# Editing a minibinder against a bacterial cyclase

The target was a bacterial cyclase.

Target sequence: MKVVAVNHDVADYDQWKAVFDEIPPKTMGALFHRINRSVDDANNITVVAGFDTVDAARAFLNNADLKQAMGRAGVKSAPRMEIFEEVESVQY

Starting minibinder: SELEAILEGFEETLEALYEELEEALEENEGNPENEKDIKRTMETVEEELEKVAAIKAAEHESEEAYRDAVINAEIAVDFIEKHVEIVKARLAAQ

Predicted starting complex, target first:
Amino acid sequence: MKVVAVNHDVADYDQWKAVFDEIPPKTMGALFHRINRSVDDANNITVVAGFDTVDAARAFLNNADLKQAMGRAGVKSAPRMEIFEEVESVQY
Amino acid sequence: SELEAILEGFEETLEALYEELEEALEENEGNPENEKDIKRTMETVEEELEKVAAIKAAEHESEEAYRDAVINAEIAVDFIEKHVEIVKARLAAQ
């Protein structure tokens, strides 16, 4: 499984979450997602999403609707992203 | 090489964005919220310039690994371009 992590700041979490819910990662082929708010800054958000292939992960990051939503979602910093190979997943 | 030329294109794009942000910073002197937003964006551009330079300098395990690094950099550059566009539009609407 390929895992994408996207990190950025937001102006207001509820505003961002409302826009996020309009285009959830599932509609772009994600197998799951997680939303994390930094304990040091609750307006620093990390979204994690899983995909079957690297091409699917890249298509998600290149999605034009996603990029167009950044402004109305109140994204306040240039997103930082990386695509990982998931080598282990353990739930306790 | 083809990949090196692509990376140099990313550097040119990032440098142009940095210049646009420098102009925006000057135009927004005395507005702390705007200055903070612009400076943070400039830092992200600088970080990406450093990452592109590192890709150019690195010994890659294979041509495929080099190509993958270039593709990932393109994605990052595209997001930075979009964010600069958003920042400039917000500043112009004030």

All structures and outcomes here were predicted by computation and judged at the interface, not measured.

## The middle of binder helix 3

Step 1 made F79M in the starting design, which served as the first template (the best design so far). Binder F79 had rested against target L61, M70, P79 and M81. The variant ranked far worse and had no reliable docking position. This template may have needed the rigid ring to seat it on that nonpolar patch.

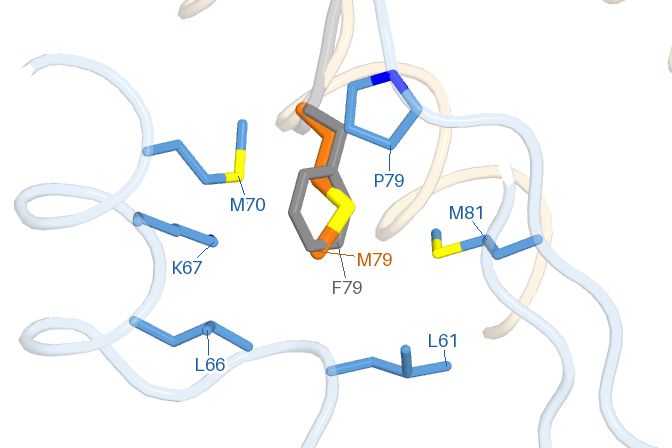
F79M near target L61, M70, P79 and M81, with the old side chain gray, the new one orange and target residues blue. Each close-up shows one of several predicted models, with close polar atoms joined by dashes; the text follows the consensus of the predictions, so the two can differ.

Step 2 combined I75M, A76V and F79L. Binder I75 had leaned on target R58, L61 and M81, A76 had grazed target M81, and F79 had covered the nonpolar patch. By the model, the variant was much less likely to bind, and its placement was uncertain. All three replacements were hydrophobic, which suggested that shape mattered too.

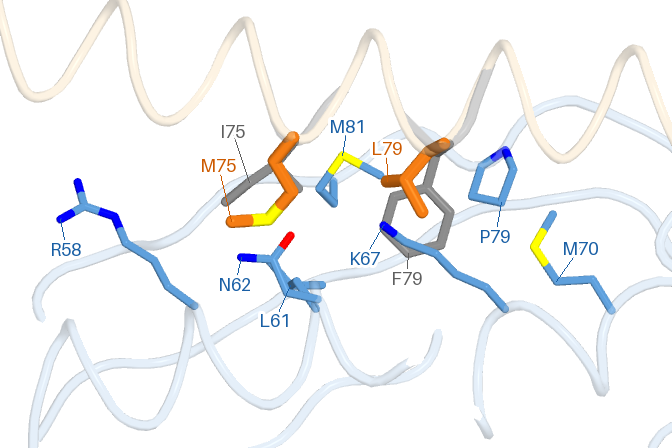
F79L and I75M overlaid on the template's pose, near target R58, L61, M70 and M81.

Step 3 paired I75P with I86T, changing the isoleucine beside target R58, L61 and M81 and the one against target M70 and G71. Computed binding fell sharply, with no convincing complex. Proline tends to disrupt helices and threonine offers less nonpolar surface, so either could have contributed.

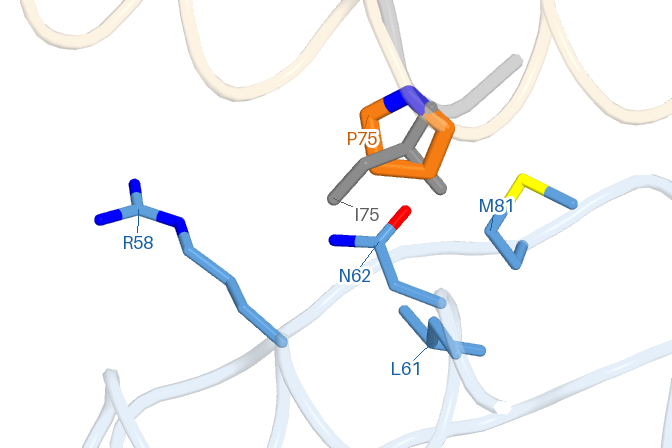
I75P overlaid on the template's pose, near target R58, L61 and M81.

## Side chains around the nonpolar patch

Step 4 introduced D37R, E47Q and K82Q. Binder D37 and E47 had formed salt bridges with target K76 and R80, respectively, and K82 had lain against target K67. The design ranked far worse and could not be placed with confidence. Removing two acids that faced basic target residues was a plausible cause.

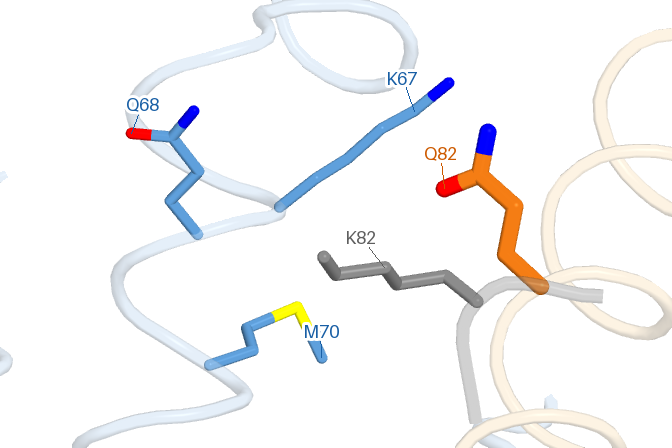
K82Q beside target K67, Q68 and M70.

Step 5 tried I75V and D78V. Binder I75 had touched target R58, L61 and M81, while D78 had only brushed target N62 and K67. Binding was predicted to be far weaker, and no dependable pose emerged. Valine might have fallen short at position 75, or the acid near target K67 might have been missed.

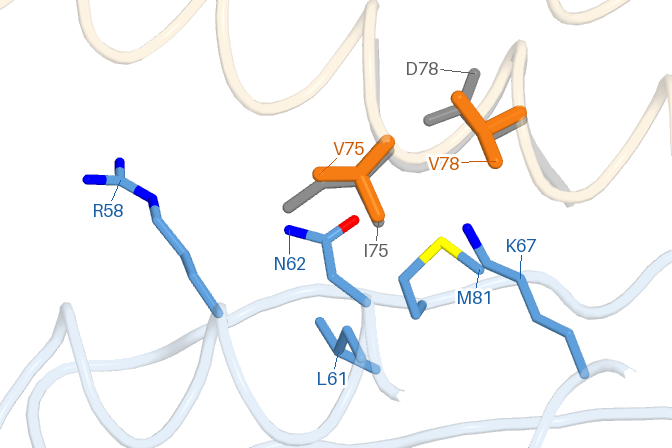
I75V and D78V overlaid on the template's pose, near target R58, L61, N62 and K67.

Step 6 made A76W alone, where the binder's alanine had just reached target M81. Computed binding dropped steeply and the docking became uncertain. There was probably no room for so large a ring.

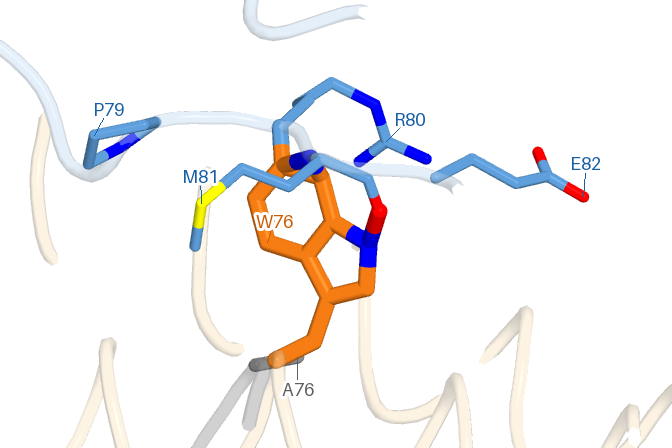
A76W near target P79, R80, M81 and E82.

Step 7 joined R40E to I86A. Binder R40 had lain against target D9 in a salt bridge, and I86 had covered target M70 and G71. The model judged binding much less likely and found no settled arrangement. An acid facing target D9 and a shrunken hydrophobic side chain were both credible liabilities.

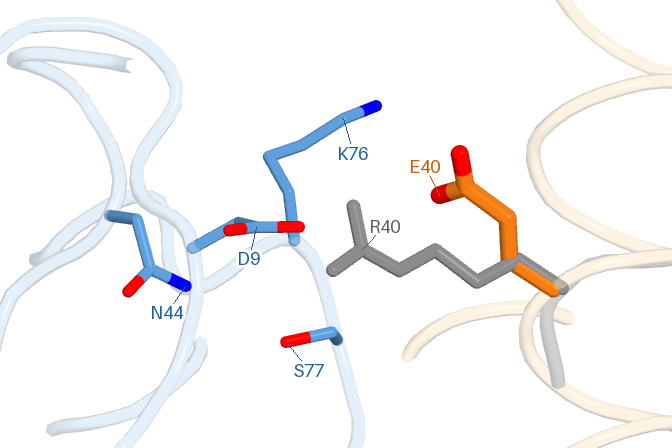
R40E overlaid on the template's pose, near target D9, N44, K76 and S77.

## Around the target's K76 to R80 stretch

Step 8 made R90E, where the binder's arginine had sat close to another positive charge, target K76. The variant ranked better and became the template. E90 formed a salt bridge with that lysine, although binder T44 loosened from target A78. Turning repulsion into attraction likely explained the gain.

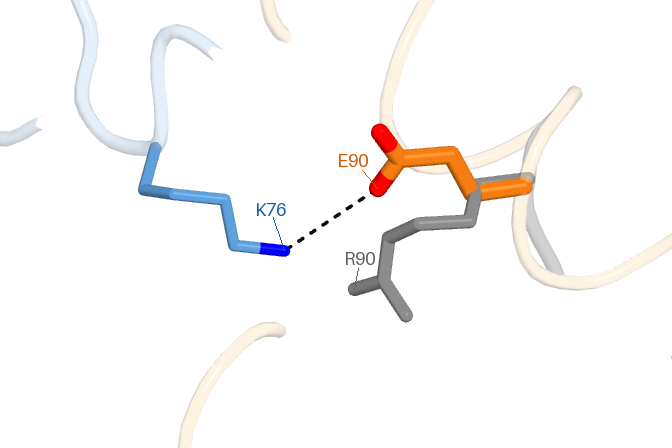
R90E beside target K76.

Step 9 applied E48W, K82F and E90R. Binder E48 had lacked a consistent partner, K82 had touched target K67 and M70, and E90 had paired with target K76. Predicted binding was much weaker. W48 only grazed target M81, F82 kept K67 but lost M70, and R90 again faced a like charge. Binder I86 also left target M70, while T44 regained target A78. The restored repulsion probably accounted for part of the loss.

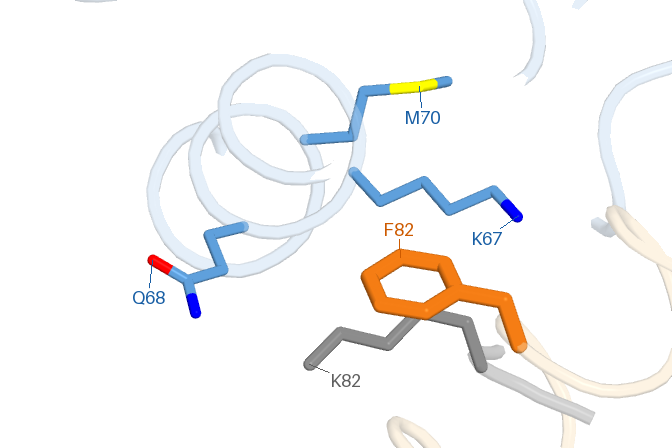
K82F beside target K67, Q68 and M70.

Step 10 brought together T41S, T44V and N72D. Binder T41 had made no lasting contact, T44 had skimmed target A78, and N72 had hydrogen-bonded to target R58. Computed binding rose greatly, and all three edits entered the template. S41 hydrogen-bonded to the backbone of target A78, V44 nestled against target A78 and R80, and D72 formed a salt bridge with target R58. Each looked useful, but none was tested alone.

Elsewhere, binder K36 paired with target D41, and binder D37 rested on target K76 while approaching the like charge of target D9. Binder I71 drew away from target R58, and I75 from target M81.

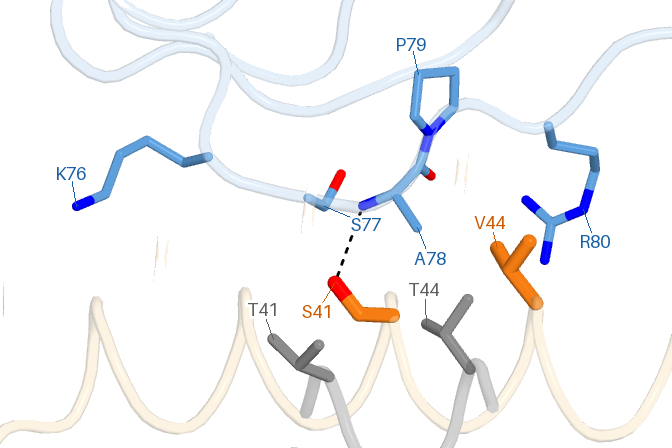
T44V and T41S along target K76, S77, A78, P79 and R80.

Step 11 tested H83N. The binder's histidine had lain along target K76, S77 and A78 and hydrogen-bonded to the A78 backbone. The design ranked far worse. N83 touched only target P79, and nearby packing shifted, with binder F79 leaving target L61. Asparagine was apparently too small to both cover the loop and reach its backbone.

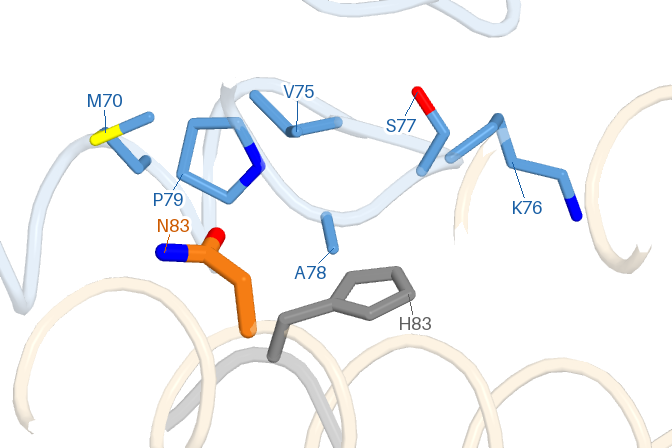
H83N near target K76, S77, A78 and P79.

Step 12 made E47S at the binder's salt bridge with target R80. According to the model, binding became much less likely. S47 still hydrogen-bonded to the arginine, but binder D78 lost a salt bridge with target K67, and K82 and I86 slipped off target M70. A short, neutral side chain seemed a poor substitute for the charge pair.

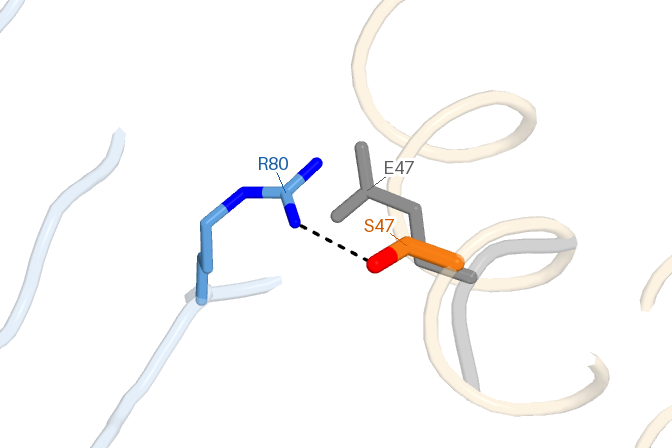
E47S beside target R80.

Step 13 combined S41H, K82Y and E90Q. Binder S41 had bonded to the backbone of target A78, K82 had touched target K67 and M70, and E90 by then only skirted target K76. Computed binding went far down. H41 lay on target S77 and A78 without the hydrogen bond, Y82 met target K67 and G71, and Q90 had no steady partner. Binder D37 recovered its salt bridge with target K76, but K36 lost its own with target D41. The missing polar links may have outweighed the new contacts.

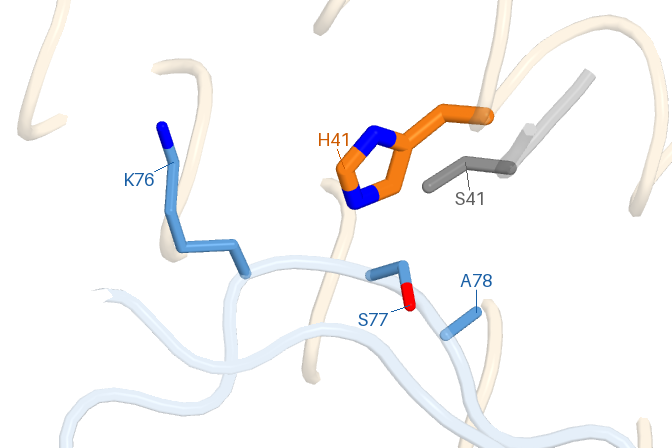
S41H near target K76, S77 and A78.

## Across binder helices 2 and 3

Step 14 made I75E and F79Y. Binder I75 had rested on target R58, L61 and N62, and F79 on target L61, L66, K67, M70, P79 and M81. The variant was predicted to bind far more weakly and had no trustworthy pose. Burying a charge or a hydroxyl against this largely nonpolar surface was probably costly.

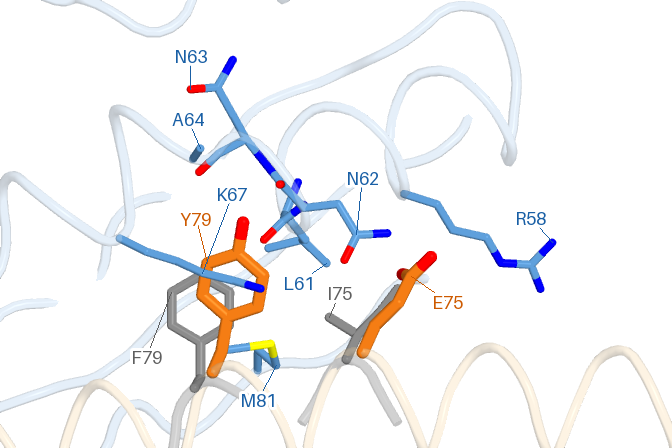
F79Y and I75E overlaid on the template's pose, near target R58, L61, K67 and M81.

Step 15 introduced D37E, E43D and I86L. Binder D37 had touched target K76 and the like-charged D9, E43 had brushed target R80, and I86 had covered target M70 and G71. The result ranked far worse. E37 and D43 kept much the same contacts, but L86 merely grazed target G71, and binder K82 also left target M70. Leucine's different branching may have loosened this end of the interface.

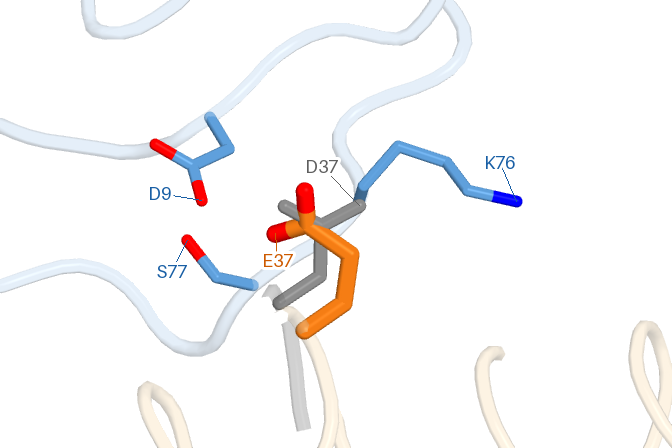
D37E near target D9, K76 and S77.

Step 16 tried D37E with E47V, changing the acid beside target D9 and K76 and the acid paired with target R80. Computed binding again declined sharply. E37 still faced target D9, and V47 found no regular partner. The same contacts with target K67 and M70 disappeared as in step 12, which pointed to the loss of E47, though D37E could have contributed.

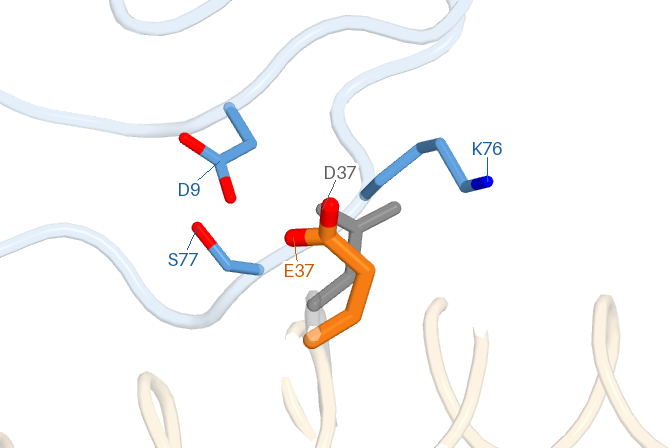
D37E beside target D9, K76 and S77.

Step 17 made D72Y, replacing the binder's aspartate paired with target R58. The model rated this variant much less likely to bind. Y72 lay against target V54 and I83 instead, and binder D68 lost its hold on target R58 too. A new salt bridge between binder K51 and target E82 did not appear to make up for abandoning the arginine.

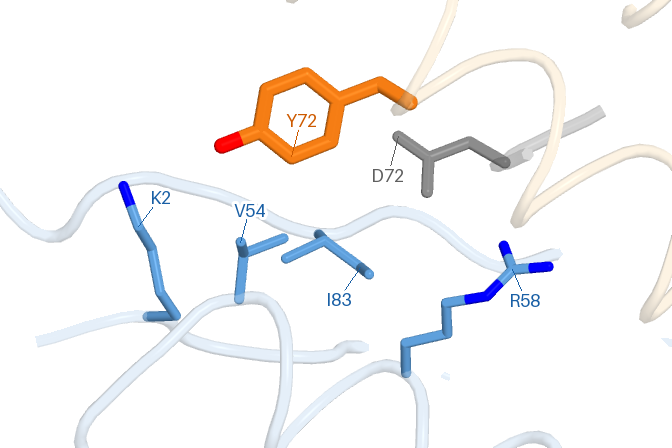
D72Y near target K2, V54, R58 and I83.

Step 18 paired D37H with F79M. Binder D37 had touched target K76 and the like-charged D9, and F79 had spanned target L61, L66, K67, M70, P79 and M81. The variant was predicted to bind more tightly, and both edits were kept. H37 hydrogen-bonded to target D9 and stayed against K76, while M79 retained target K67, M70, P79 and M81 but not L61 or L66. Binder R40 left target S77, and D78 lost its salt bridge with target K67.

Relief of the repulsion at target D9 was a plausible benefit, but the edits were not separated. F79M had fared very badly in step 1, so its effect seemed to depend on the surrounding sequence.

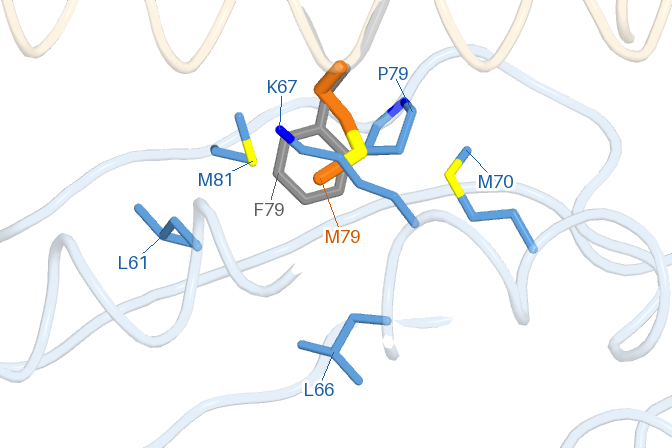
F79M near target L61, L66, K67, M70, P79 and M81.

## What this target wants

The design from step 18 was the best overall. It carried D37H, T41S, T44V, N72D, F79M and R90E, ranked far better than the start, and had a confidently predicted interface.

Final minibinder: SELEAILEGFEETLEALYEELEEALEENEGNPENEKHIKRSMEVVEEELEKVAAIKAAEHESEEAYRDAVIDAEIAVDMIEKHVEIVKAELAAQ

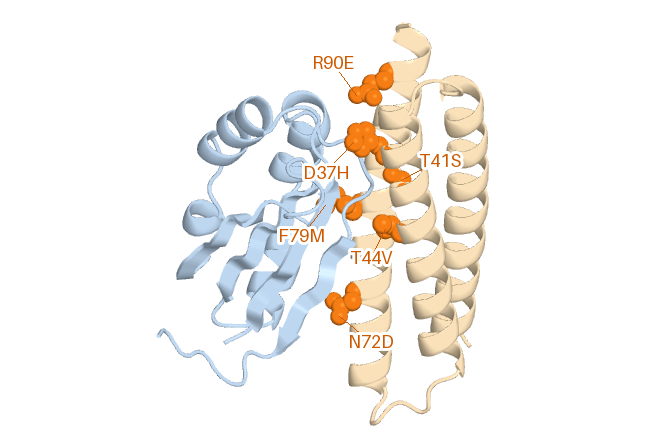
The final complex, with the target pale blue, the binder pale orange and side chains changed from the start as orange spheres.

The predictions favored a hydrophobic center on binder helix 3: isoleucine at 75 against target R58 and L61, isoleucine at 86 against target M70 and G71, and phenylalanine or, in the final context, methionine at 79 against target M70, P79 and M81. Binder position 76 did better small than bulky. Along the target loop around A78, the preferred binder residues were H83 and S41, both bonding to its backbone, and the compact, nonpolar V44.

Around that center, the predictions favored complementary charges: binder E47 with target R80, D72 with target R58, E90 with target K76, and K36 and R40 with target D41 and D9. The best design also offered target D9 a hydrogen-bonding histidine at binder position 37 in place of an acid.

The model disfavored facing like charges, trading away the acids at binder positions 47 and 72, and shrinking H83. Variants with altered isoleucines at 75 or 86, or an aromatic ring in place of binder K82, also ranked worse, although those edits always came with others.